A binder for this site on the Clostridium ribosomal protein S18 acetylase RimI faces a chemically mixed surface. Loops present hydroxyl and backbone groups that need hydrogen-bond partners once water is displaced, while charged side chains lie among aromatic and aliphatic ones. Here a 63-residue minibinder is varied in rounds, each applying substitutions to the best design so far, the incumbent. All structures and outcomes are computed rather than measured, with each substitution judged by how a structure predictor rates the interface.

Target sequence: MIKKVETDVEIMKCQEIIRNSFITVADDFGLTIKNASTNPAFITYENLLKSIEKGMELYIKYENNEAVGCVGIQRSSSSKDIYYIERLAVLPEKRHRGVGKSLLDFALYKVNKREGKEISIGIIDENKVLKEWYIEYGFIEKETKIYEHLPFTVCLMIKKV

Starting binder: MVRVIAKDGELVILEVEYVENGEIFLFSMQVAKEQLEYYKKEFEKMIKKGTSAEELENFFIAF

Here is the predicted structure of the unmutated complex.
Amino acid sequence: MIKKVETDVEIMKCQEIIRNSFITVADDFGLTIKNASTNPAFITYENLLKSIEKGMELYIKYENNEAVGCVGIQRSSSSKDIYYIERLAVLPEKRHRGVGKSLLDFALYKVNKREGKEISIGIIDENKVLKEWYIEYGFIEKETKIYEHLPFTVCLMIKKV
Amino acid sequence: MVRVIAKDGELVILEVEYVENGEIFLFSMQVAKEQLEYYKKEFEKMIKKGTSAEELENFFIAF
């Protein structure tokens, strides 16, 4: 079951899922609060709360009454046809069971119902395994960018809805 | 305008307000407290030189 996050307790559950999901990636790429404070491995409750207040919709997935993953959907402020998929996270012990695909399928459905035309994500360009996963789902690479505040190259990927 | 809207341990939430063609955009990101003045200065430079709202938004996509 996938439901919209509406309570502080659910926000805290999503924070834990996101941190646990991203910490292995952060370790693999040497990410720390000092060099990549924006990375989801270090996400704060306040960051999630402020994102929701600014219009991000956060969804949590339950299996057998256990929270196993989440996904955030945020409409682009600069282009009304584009939605960002953010905070797509699955507990490490629940991976390889289709939870991530299920959450993406749900996000795509929601964007389609809102007449969005495109979903967009950003990943660490050097994370080839994750990139291939998104390509198999149907994303294509749009561009790469280097930001002074990040110690890696960003790959922006898109998929038509 | 760049301001701190929340604090959580050694991390703070910055909010950037940007106006382009009469439209107001609000962006936020989580940064380390010790880097606060660096980010404030960088965002002020981007705003002053007329960075597009799209380019600013891409800067705030979480990774």
């Amino acid at each position: 079951m996938i439901k919209k996050v509406e309570t502080d307790v659910e926000i805290m559950k999503c924070q834990e899922i996101i941190r646990n999901s991203f910490i292995t990636v952060a370790d693999d790429f040497g990410l720390t609060i000092k060099n990549a404070s924006t990375n989801p491995a270090f996400i704060t409750y306040e960051n999630l709360l402020k994102s929701i207040e600014k219009g991000m919709e956060l969804y949590i997935k339950y299996e057998n009454n256990e929270a196993v993953g989440c996904v955030g959907i945020q409409r682009s402020s600069s282009s009304k046809d584009i939605y960002y998929i953010e905070r797509l996270a699955v507990l490490p012990e629940k991976r390889h069971r289709g939870v991530g695909k299920s959450l993406l399928d749900f996000a795509l459905y929601k964007v389609n119902k809102r007449e969005g035309k495109e979903i967009s994500i950003g990943i660490i360009d050097e994370n080839k395994v994750l990139k291939e996963w998104y390509i198999e789902y149907g994303f294509i690479e749009k561009e790469t960018k280097i930001y002074e505040h990040l110690p890696f190259t960003v790959c922006l990927m898109i998929k038509k809805v | 305008m760049v301001r701190v809207i929340a604090k959580d341990g050694e991390l703070v939430i910055l909010e950037v307000e940007y106006v382009e063609n009469g439209e107001i955009f609000l962006f936020s990101m989580q940064v380390a407290k010790e880097q606060l003045e660096y980010y404030k200065k960088e965002f002020e430079k981007m705003i002053k030189k007329g960075t597009s709202a799209e380019e600013l938004e891409n800067f705030f996509i979480a990774f």

## Round 1: Q30E

Q30, on the binder's third strand, hydrogen-bonds to the target backbone at S37, F42 and T44 and to the T44 side chain, and rests against T44 and N47. Q30E scores below the incumbent. The glutamate cannot be placed reliably, but a likely cause is that a carboxylate, unlike an amide, cannot donate hydrogen bonds to backbone carbonyls.

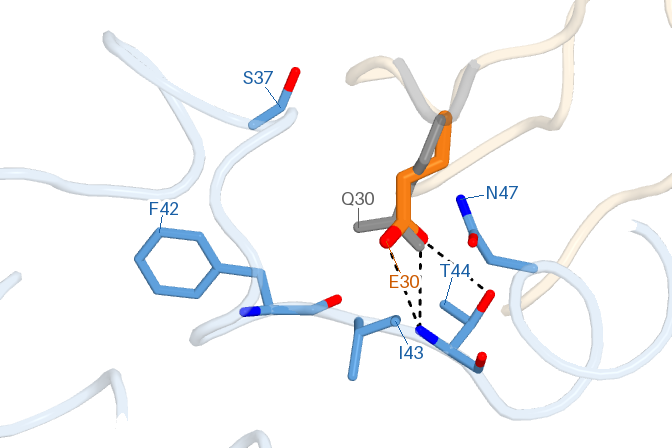
Q30E beside target S37, F42, I43, T44 and N47, with the old side chain gray, the new one orange and target residues blue. Throughout, dashed lines are the polar contacts of just the one model drawn; only those that persist from model to model count as bonds in the text.

## Round 2: F25L

F25, also on the binder's third strand, lies against target S77 and S78. F25L is predicted to be harmful. Leucine reaches only S77, and among other shifts, binder F63 loses target G122 and F152. The broader aromatic ring probably covers this serine loop better.

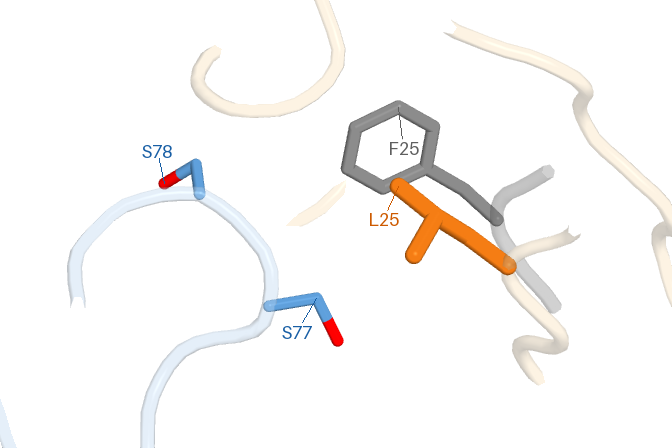
F25L with target S77 and S78.

## Round 3: L11F

On the binder's second strand, L11 touches only target T44. L11F is computed to be favorable and is carried forward. The ring keeps T44 and adds target I33, S37 and F42, while binder D8 gains hydrogen bonds to the backbone of target Y45 and E46. The larger side chain appears to fill space that leucine leaves open.

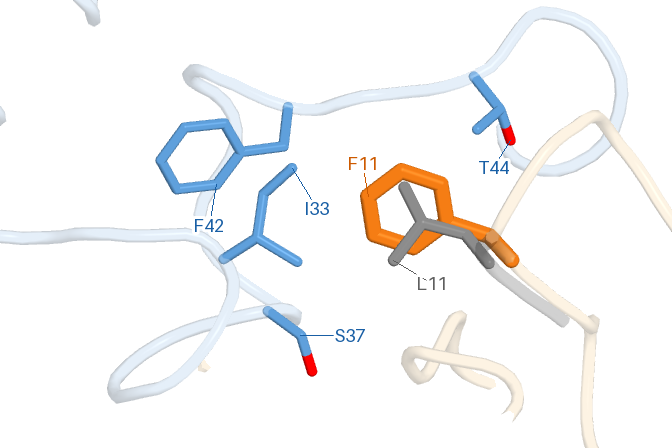
L11F with target I33, S37, F42 and T44.

## Round 4: N58E

N58, in the binder's second helix, hydrogen-bonds through its backbone to target Y147. N58E scores about level with the incumbent and is not kept. The glutamate forms a salt bridge with target K145 but also approaches target E143, so attraction and repulsion may cancel.

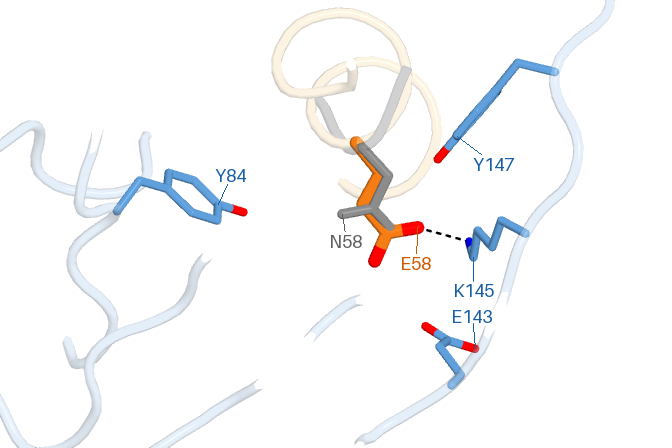
N58E with target Y84, E143, K145 and Y147.

## Round 5: E15W and A32Q

Binder E15, on the second strand, lies along target K54 and forms a salt bridge with it. Binder A32, on the third, makes a backbone hydrogen bond to target S37. Together, E15W and A32Q score far below the incumbent. Tryptophan still touches K54 but cannot pair with its charge, and glutamine meets target I33 without the S37 bond. Losing the salt bridge is a plausible cause, although neither substitution is tested alone.

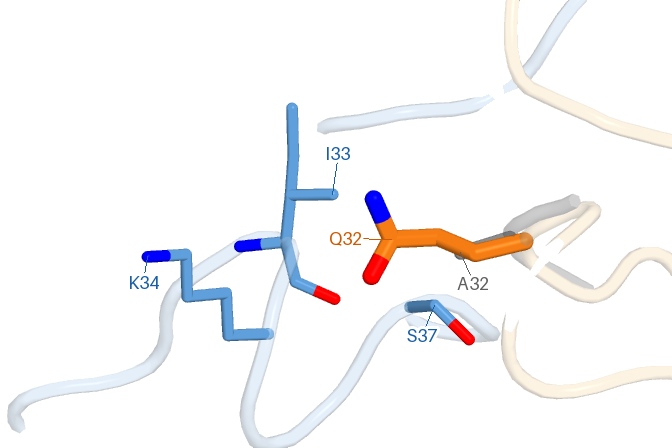
A32Q with target I33, K34 and S37.

## Round 6: A32L

A32L replaces the same alanine, whose backbone bonds to target S37, with a larger nonpolar residue. It is predicted to be helpful and joins the incumbent. Leucine settles against target I33 and S37, and this added packing presumably outweighs the loss of the backbone bond and of the contact between binder F11 and target F42. Both losses also occur in round 5, so they are unlikely to explain that drop by themselves.

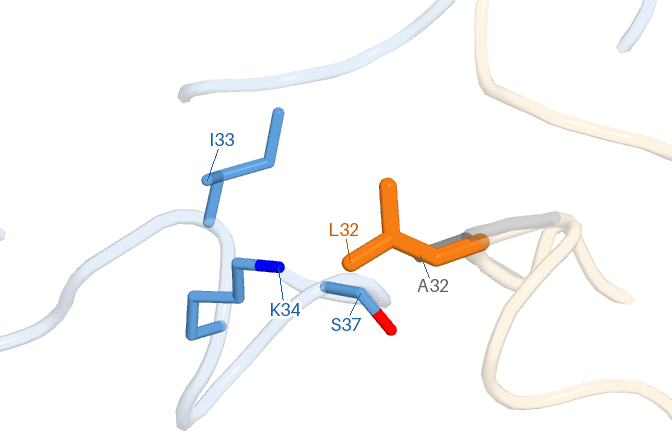
A32L with target I33, K34 and S37.

## Round 7: Q30E and F63Y

Binder Q30 retains its hydrogen bonds to target S37, F42 and T44, while the binder's terminal F63 now rests on target P40. The combination of Q30E and F63Y is computed to be unfavorable. Tyrosine stays on P40, and glutamate bonds to target T44 and N47 but not to the S37 or F42 backbone. Given round 1, Q30E is the likelier cause.

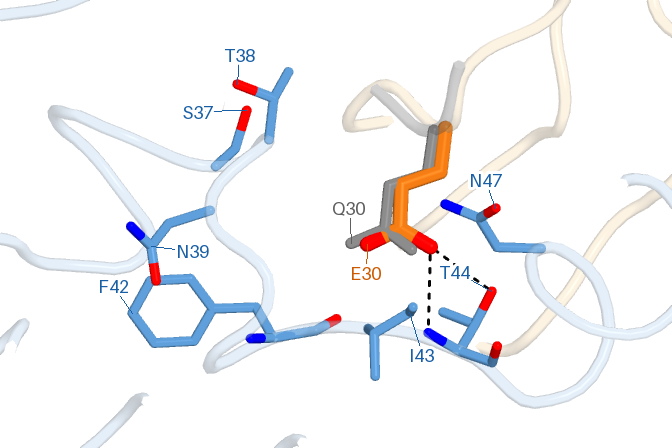
Q30E with target S37, T38, N39, F42, I43, T44 and N47.

## Round 8: I13L

I13, on the binder's second strand, sits against E46, N47 and K50 of a target helix. I13L scores below the incumbent. Leucine keeps N47 and K50 but loses E46, and binder I5 and S28 part from target K50 and K54, respectively. Since the two residues are isomers, the difference probably reflects shape, with isoleucine's branch near the backbone fitting better.

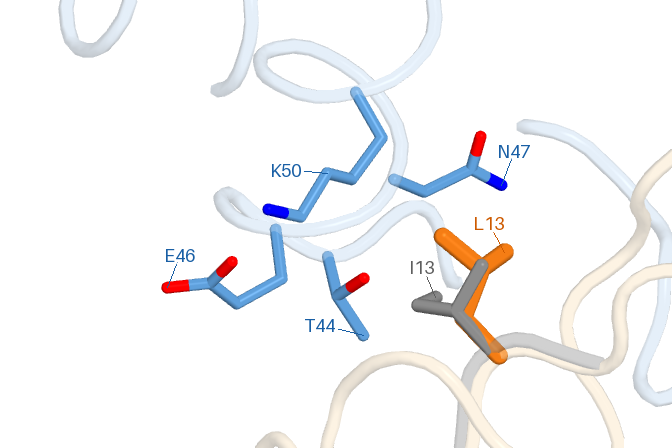
I13L with target T44, E46, N47 and K50.

## Round 9: E10F and E57N

Binder E10, in a loop, only grazes target I33. Binder E57, in the second helix, hydrogen-bonds to target S76, S78, Y84 and the S77 backbone. E10F with E57N is predicted to be very harmful. Phenylalanine finds no stable partner, and asparagine bonds to the serines but no longer to Y84, though it still touches the ring. Hydrogen bonds to target Y147 and E148 also disappear. A shorter, neutral side chain may suit the hydroxyl cluster less well, but E10F could share the blame.

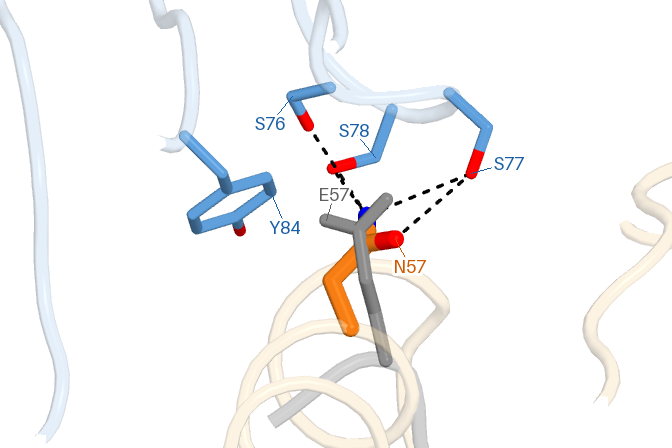
E57N with target S76, S77, S78 and Y84.

## Round 10: D8E

D8, on the binder's first strand, touches target T44 and E46 and bonds to the backbone of Y45 and E46. D8E is predicted to be harmless but brings no gain, so aspartate stays. Glutamate preserves these interactions and adds packing against Y45, suggesting that either acid can reach this part of the target helix.

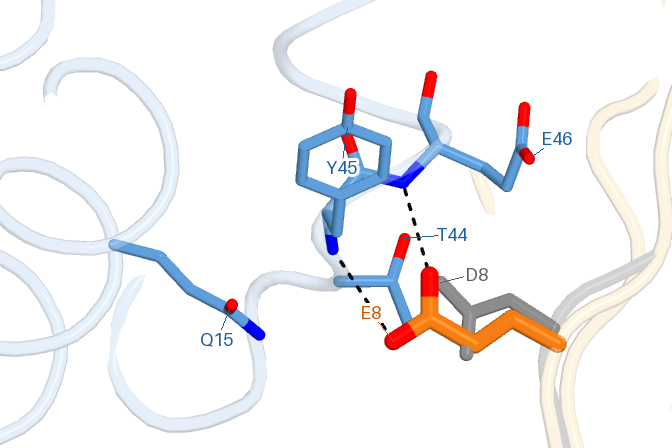
D8E with target Q15, T44, Y45 and E46.

## Round 11: I5V and E15R

Binder I5, on the first strand, contacts target K50, and binder E15 pairs with target K54. The design with I5V and E15R scores below the incumbent. Valine still reaches K50, whereas arginine leaves K54 and merely brushes K50. A positive charge facing lysines is the likely liability, consistent with the lost salt bridge in round 5, although a cost from I5V cannot be excluded.

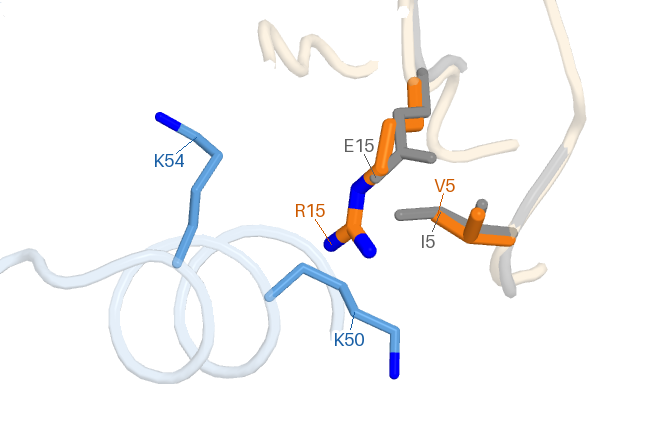
I5V and E15R with target K50 and K54.

## Round 12: I61R and F63Y

In the binder's terminal loop, I61 lies against target Y84 and F63 against target P40. I61R with F63Y scores above the incumbent, and both are carried forward. Arginine keeps Y84 and adds a salt bridge to target E86 and a hydrogen bond to target S120. Tyrosine nestles among target G122, L150, F152, V154 and L156, with its backbone bonded to N39, much as F63 does in the starting design. Charge pairing and nonpolar burial may both contribute. Tyrosine does not adopt this position in round 7, so its placement seems to depend on context.

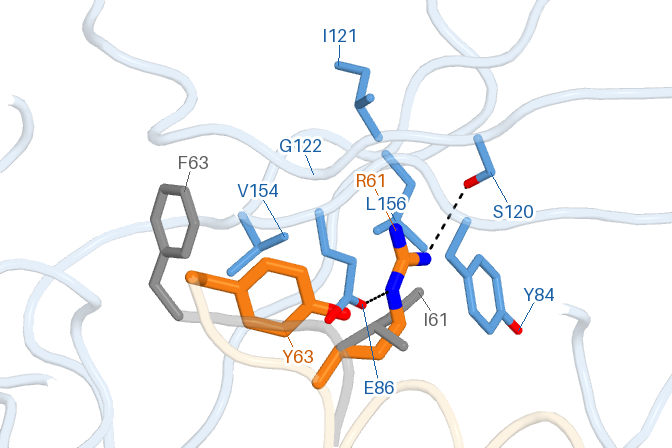
I61R and F63Y with target Y84, E86, S120, I121, G122, V154 and L156.

## Round 13: I13Y

I13Y puts an aromatic ring where the binder's isoleucine meets target E46, N47 and K50. The substitution is computed to be unfavorable. Like leucine, tyrosine loses E46, and binder I5 again separates from K50. The repeated pattern supports a preference for isoleucine's shape.

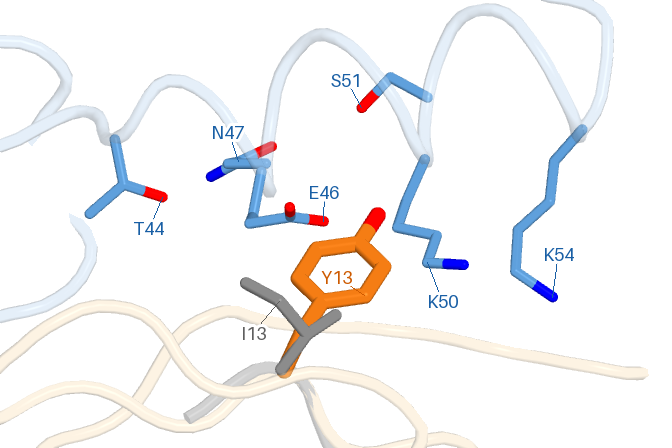
I13Y with target T44, E46, N47, K50, S51 and K54.

## Round 14: A62G

A62, in the binder's terminal loop, has only glancing contact with target T38, P40 and R87. A62G is computed to be roughly neutral and is not adopted. Glycine just skims T38. Elsewhere, the binder gains contacts with target S77 and T38 but loses hydrogen bonds to target K34 and S120, changes that may offset one another.

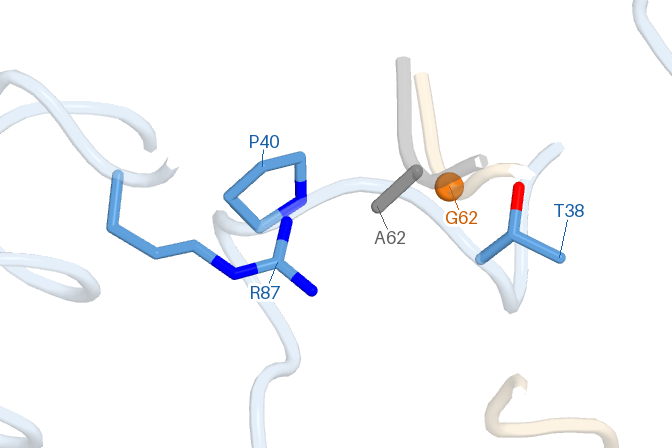
A62G with target T38, P40 and R87.

## Round 15: Y38R

Y38, in the binder's first helix, is now only in marginal contact with target E148 and H149. Y38R scores about the same as the incumbent, which stands. Arginine is similarly peripheral, near target K34 and H149, which may explain the indifference. New hydrogen bonds from binder Y39 and E42 to target S37 and E148, respectively, bring no evident benefit.

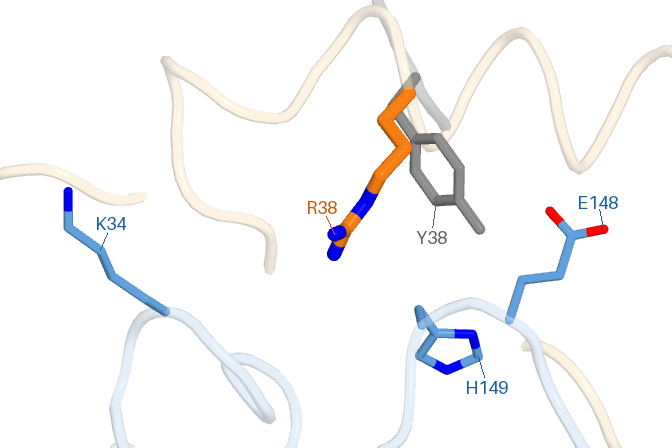
Y38R with target K34, E148 and H149.

## Round 16: L26S and Q30E

On the binder's third strand, L26 scarcely reaches target K54, while Q30 bonds to target S37, F42 and T44. L26S with Q30E is computed to be strongly unfavorable. Serine gains a hydrogen bond to K54, but glutamate again loses the S37 and F42 backbone, and binder R61 loses its bond to target S120. The missing amide probably contributes, though the contacts do not explain why this drop exceeds that of Q30E alone.

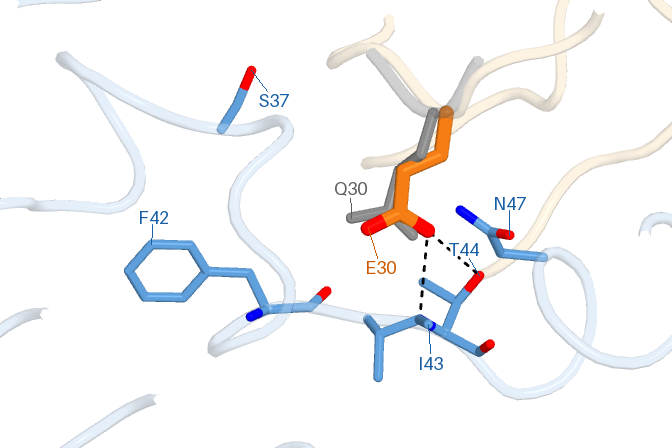
Q30E with target S37, F42, I43, T44 and N47.

## The final design

The best design is the incumbent from round 12, carrying L11F, A32L, I61R and F63Y. It scores far above the starting binder, and its interface is predicted with confidence.

Final binder: MVRVIAKDGEFVILEVEYVENGEIFLFSMQVLKEQLEYYKKEFEKMIKKGTSAEELENFFRAY

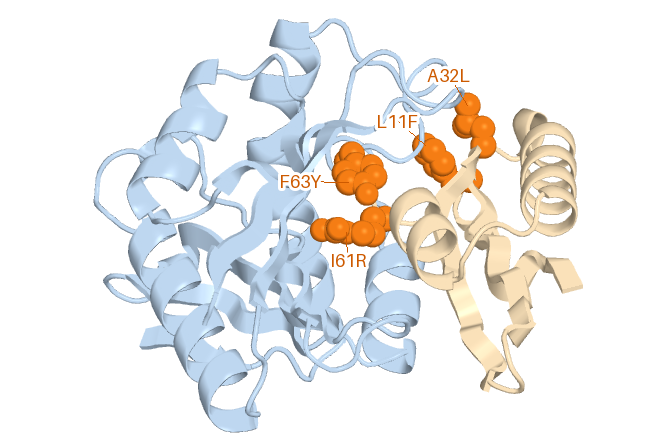
The whole final complex, with the target pale blue, the binder pale orange and side chains that differ from the start as orange spheres.

## What the target wants from a binder

Along the target loop from I33 to T44, the predictions favor a glutamine at binder position 30, able to both donate and accept hydrogen bonds, supported by phenylalanine at 11 and leucine at 32. Against the adjoining target helix, they favor isoleucine at binder position 13 and accept either acid at 8. Glutamate at 15, facing target K54, also appears preferred, on the evidence of paired substitutions.

At the target's serine loop, the predictions favor phenylalanine at binder position 25 and, less certainly, glutamate at 57. At the binder's tail, they favor R61 and Y63 together, the first pairing with target E86 and the second covering the nonpolar patch around target F152 and V154. Binder positions 38, 58 and 62 tolerate the substitutions tried without improving.

The predictions argue most consistently against glutamate at binder position 30, and also against leucine or tyrosine at 13 and leucine at 25. More tentatively, they disfavor giving up the salt bridge at 15 or replacing the acid at 57 with a shorter amide.